Interviewer: The target is a NUDIX hydrolase from Exiguobacterium: MKEIRLHDVKRVFASSTEQLPKNAAAVLVPLVERDGEVHLLFQVRAKTLRSQPGEIAFPGGRIDPGEQPRAAAVRETTEELNIRETEIEIIGTLEPLVTPNRSIIYPYLGILTAEDIQPSPMEVDHIFYVALADLLAAEPIQGEMEWRIRPGKTVPTDRLANRDAYVDRTYKTVEHFYEHEEYLIWGLTAKILRQMLRTLTQY

The starting minibinder is: RRTLRIRVDLELDEDGNLKPKDLDVEYSSDDDDDDFRVRYEFFQDDGGAFLTIVLIFDDGRRLSLIFNLDFDFDDDR

Designer: All structures and binding changes here are computed predictions, not experimental observations.

Interviewer: What does T3I+V8D+G47W do to the binder? In its first strand, T3 grazes target I141 and Q142, while V8 packs against target W147. Loop residue G47 has no lasting contact.

Designer: The modelled interaction gets much weaker. D8 keeps the backbone hydrogen bonds to target E146 and R148 but loses W147, while I3 and W47 contribute little contact. Putting a charge beside that aromatic ring is probably costly, though the replacements aren't separated.

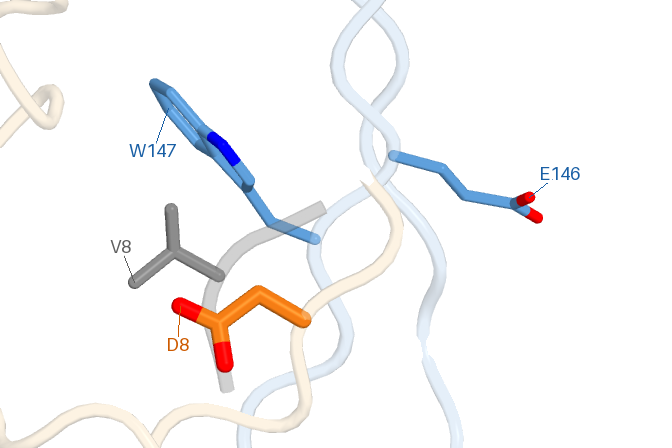
V8D near target E146 and W147, with the old side chain gray, the new one orange and target residues blue. Throughout, dashed lines are the polar contacts of just the one model drawn; the text follows the consensus of the predictions, so the two can differ.

Interviewer: And R1T+R2L+D45E? At the binder's tip, R1 hydrogen-bonds to target Q142, and R2 contacts E139, I141 and Q142 and salt-bridges E179. Third-strand D45 pairs with target R50.

Designer: This gives a far weaker modelled interaction, with no reliable pose. Lost polar contacts may matter, but I can't single out a replacement.

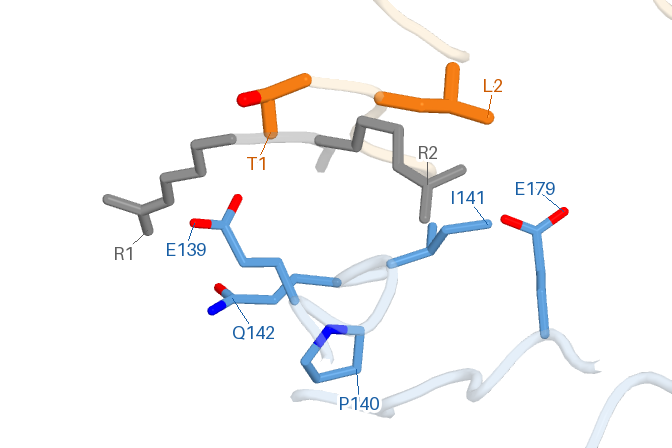
R2L and R1T near target E139, I141, Q142 and E179.

Interviewer: What about R77A, at the binder's tail, where arginine has no steady partner?

Designer: The modelled interaction is essentially unchanged, so the parent sequence stays. Alanine finds no partner either, suggesting this position matters little.

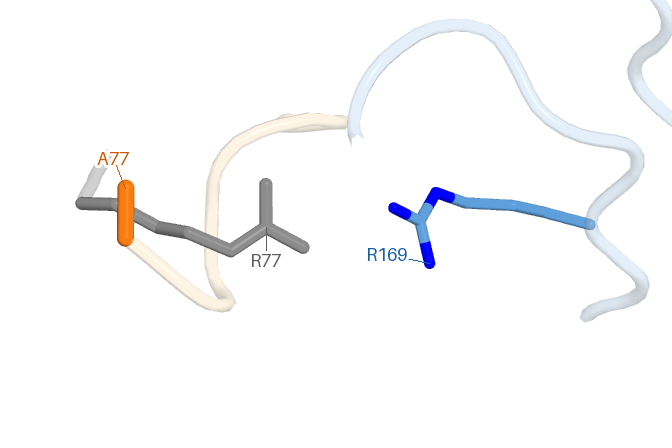
R77A with target R169.

Interviewer: Take L10M+E11S+F73N. First-strand L10 rests on target W147 and I149, E11 on G152, and helical F73 on I149 and Y171.

Designer: The modelled interaction weakens sharply, and the binder's placement becomes uncertain. Polar asparagine may be a poor substitute for phenylalanine on that hydrophobic patch, but the other replacements could contribute.

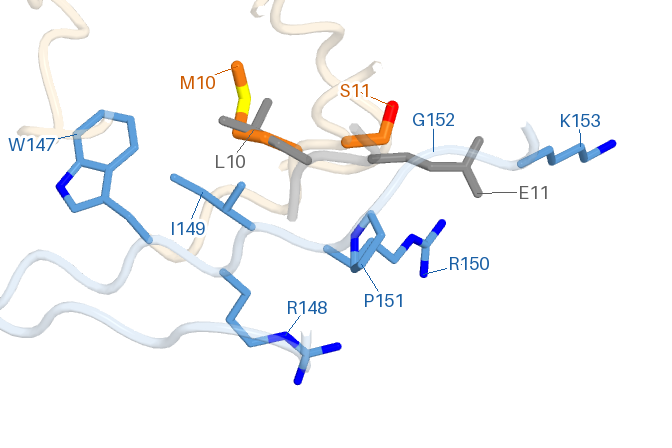
L10M and E11S along target W147 to K153.

Interviewer: How does L63W fare? This fifth-strand leucine touches target L184.

Designer: The modelled interaction gets stronger, making this the parent sequence. Tryptophan keeps L184 and also reaches target I141 and E179. Its broad ring likely covers surface that leucine leaves open.

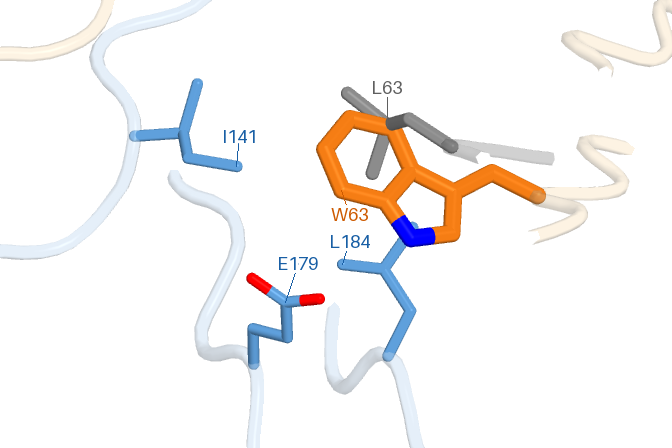
L63W among target I141, E179 and L184.

Interviewer: And L18F, where the second strand meets target I149?

Designer: It leaves the modelled interaction about the same, and isn't kept. Phenylalanine touches that same isoleucine, so the extra bulk apparently adds little.

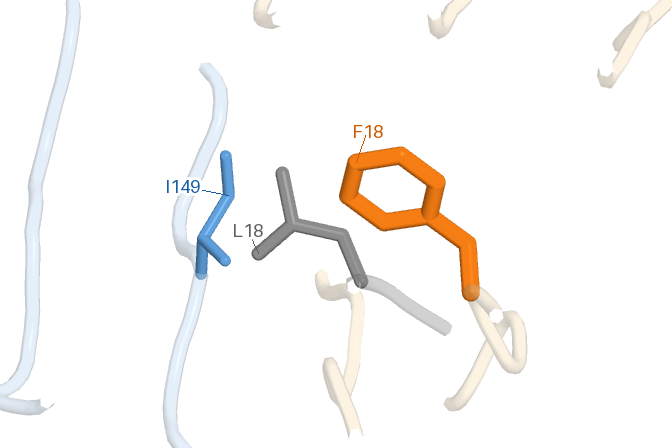
L18F beside target I149.

Interviewer: Consider F57W+D72Q+D75I. Fourth-strand F57 and helical D72 lack steady target contacts, and loop residue D75 salt-bridges target R102.

Designer: A stronger modelled interaction results, and all three enter the parent sequence. Q72 lies against target W147. I75 trades the salt bridge for packing on target A165 and R169, while W57 has no steady contact yet. Added packing may explain the gain, but no replacement is isolated.

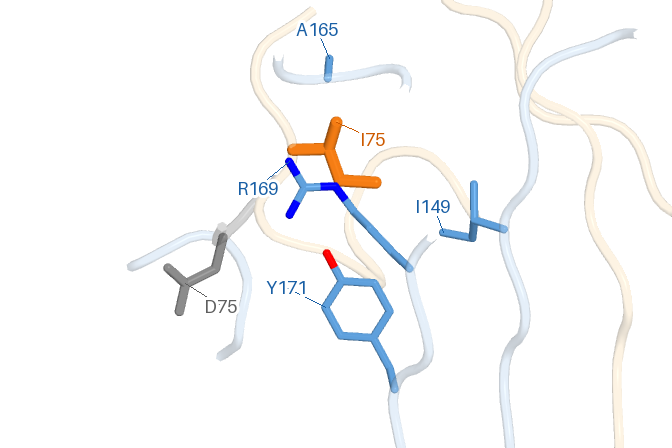
D75I, with the old binder overlaid on the new pose, near target I149, A165, R169 and Y171.

Interviewer: What happens with I6F+L12E in the first strand? I6 packs on target M145 and L12 on Y166, and both pair with the target's backbone.

Designer: The modelled interaction strengthens, and both join the parent sequence. Backbone pairing persists, F6 spans target M145 and F177, and E12 forms a salt bridge with target R169. Either the wider hydrophobic contact or the charge pair could be responsible.

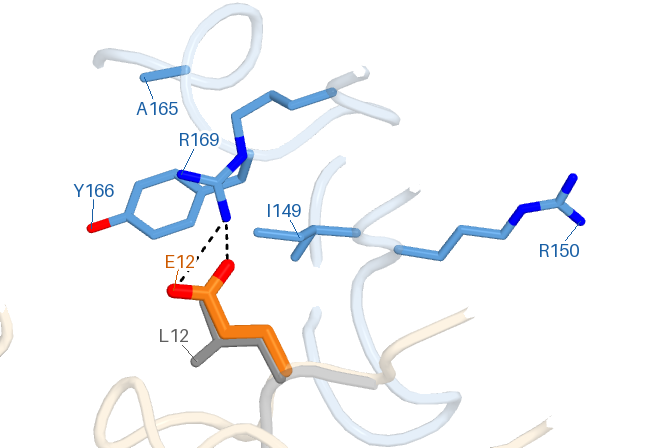
L12E near target R150, Y166 and R169.

Interviewer: What about L10Y+D74L? L10 sits on target W147 and I149, while loop residue D74 touches target N101 and salt-bridges R102.

Designer: Here the modelled interaction gets weaker. Y10 retains leucine's contacts, but L74 cannot make the salt bridge. Binder L69 also loses target W147, and binder F71 loses T99 and L188. The missing charge or crowding by tyrosine might be the cause.

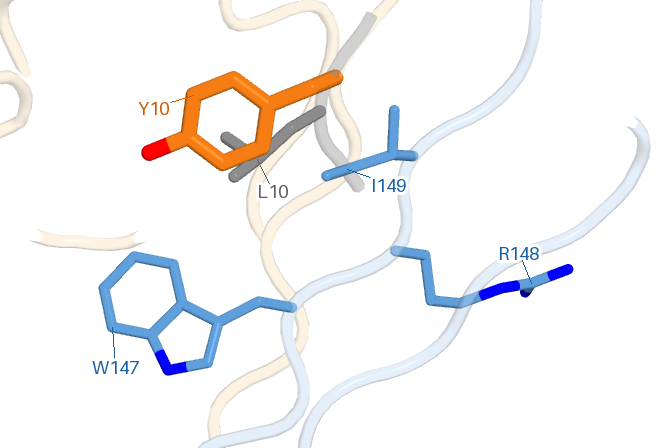
L10Y beside target W147, R148 and I149.

Interviewer: And E12K+E14W? E12 pairs with target R169, and E14, in the following loop, only brushes T154 and V155.

Designer: The modelled interaction hardly moves, so the parent sequence stands. K12 gives up the salt bridge and touches target I149. W14 hydrogen-bonds to the backbone of target T154 and packs on V155, P156 and L160. Gains and losses may cancel, or neither position may matter much.

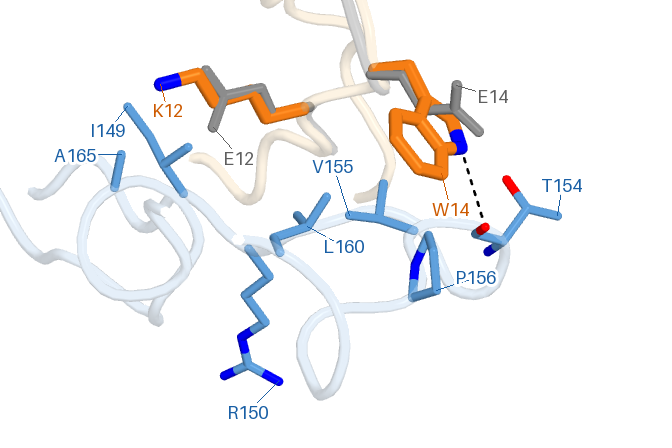
E12K and E14W near target I149, T154, V155, P156 and L160.

Interviewer: How about F6Y+D74E? F6 lies against target M145 and F177, and D74 against N101 and R102.

Designer: That variant has a weaker modelled interaction. Y6 keeps its partners, and E74 keeps the salt bridge while adding target P100, though binder F71 loses target L188. These contacts don't readily explain the decline. Tyrosine's hydroxyl might be unwelcome in hydrophobic surroundings.

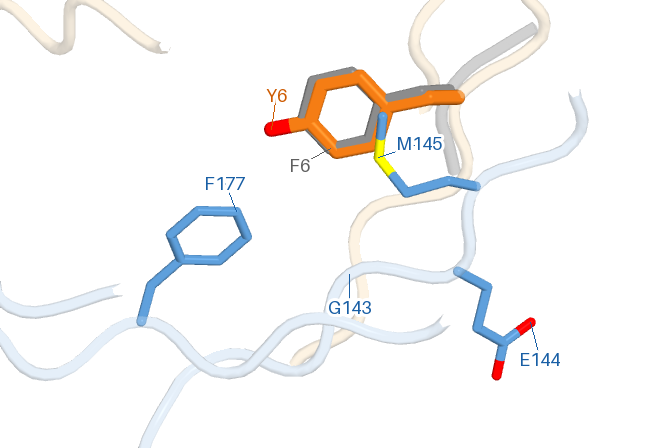
F6Y beside target M145 and F177.

Interviewer: What does Q72D alone do? This helical glutamine rests on target W147.

Designer: There is no appreciable change in the modelled interaction, and Q72 stays. Aspartate merely skims target P100, which suggests the W147 contact is dispensable and the earlier gain owed more to W57 or I75.

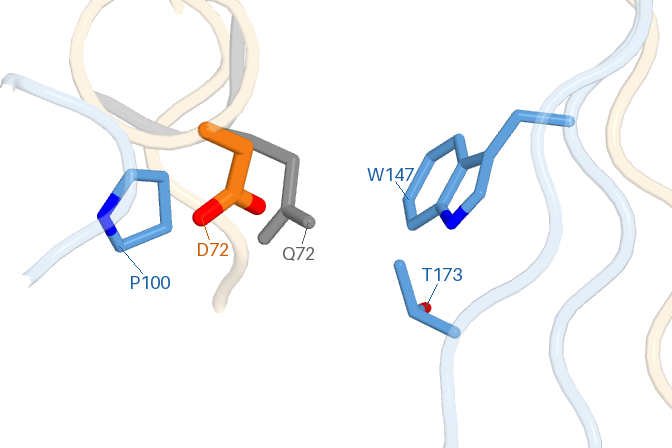
Q72D near target P100, W147 and T173.

Interviewer: And F6L+L69Y? F6 bridges target M145 and F177, while helical L69 touches W147.

Designer: The modelled interaction becomes far weaker. L6 no longer reaches target F177. Y69 still touches target W147, but binder L10 loses it, and binder L4 and W57 lose target I141. A smaller side chain at 6 and a bulkier one at 69 may together unsettle the packing.

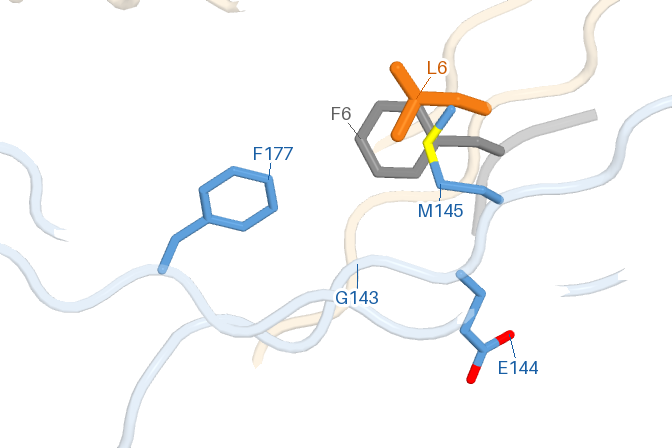
F6L beside target M145 and F177.

Interviewer: What about Q72E, replacing that glutamine on target W147 with its acidic counterpart?

Designer: The modelled interaction holds level, and the parent sequence is retained. Like aspartate, glutamate just grazes target P100, so this position seems tolerant of charge.

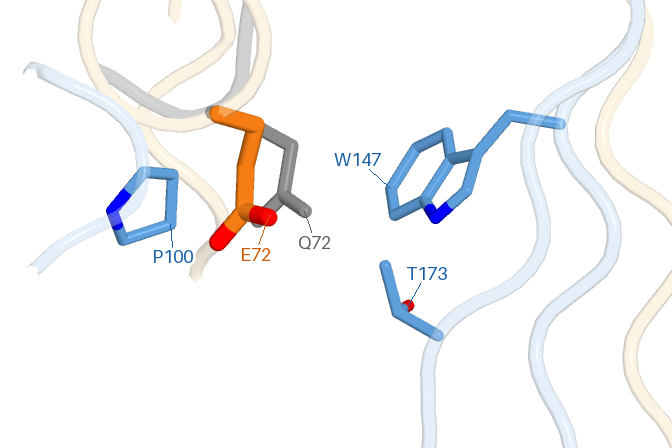
Q72E near target P100, W147 and T173.

Interviewer: And R2K? R2 hydrogen-bonds to the backbones of target E139 and Q142 and lies against I141.

Designer: It makes little difference to the modelled interaction and isn't adopted. Lysine keeps I141 and Q142 but drops the E139 bond, which appears nonessential.

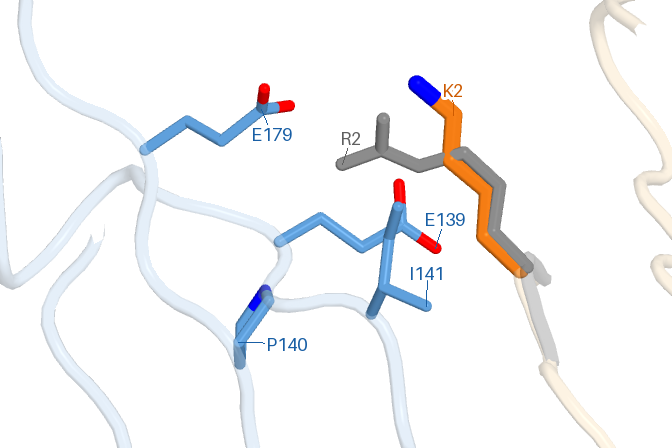
R2K near target E139, I141 and E179.

Interviewer: Which design comes out best?

Designer: The one carrying I6F+L12E+F57W+L63W+D72Q+D75I, whose modelled interaction is much stronger than at the start: RRTLRFRVDLEEDEDGNLKPKDLDVEYSSDDDDDDFRVRYEFFQDDGGAFLTIVLIWDDGRRWSLIFNLDFQFDIDR

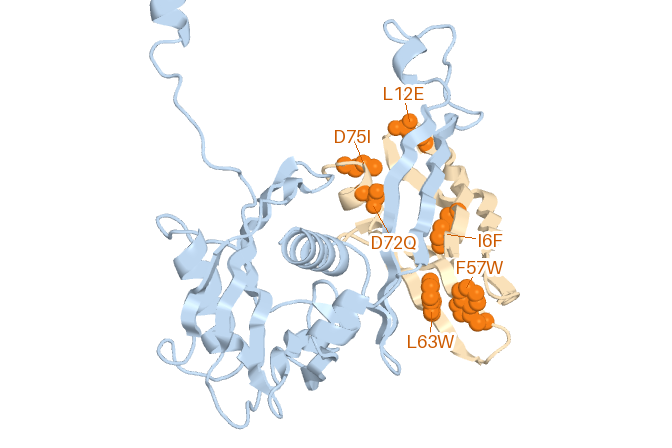
The whole final complex, with the target pale blue, the binder pale orange and changed side chains as orange spheres.

Interviewer: What does this target want from a binder?

Designer: The predictions favor a strand, binder positions 2 to 12, paired by backbone hydrogen bonds with target Q142 to G152 and backed by hydrophobic side chains. Binder V8, L10, F67, L69 and F73 surround target W147, while F6 covers M145 and F177. The clearest single gain is a large aromatic at binder 63, against target I141, E179 and L184. Acids at binder 12 and 74 complement target R169 and R102, though neither is shown to be essential.

Binder positions 18, 72 and 77 tolerate the replacements tried, and 2 accepts lysine. The predictions argue against aspartate at 8, asparagine at 73, tyrosine at 6, 10 or 69, leucine at 6, replacing D74, or removing both leading arginines. Each warning comes from combined replacements, so the individual blame is uncertain.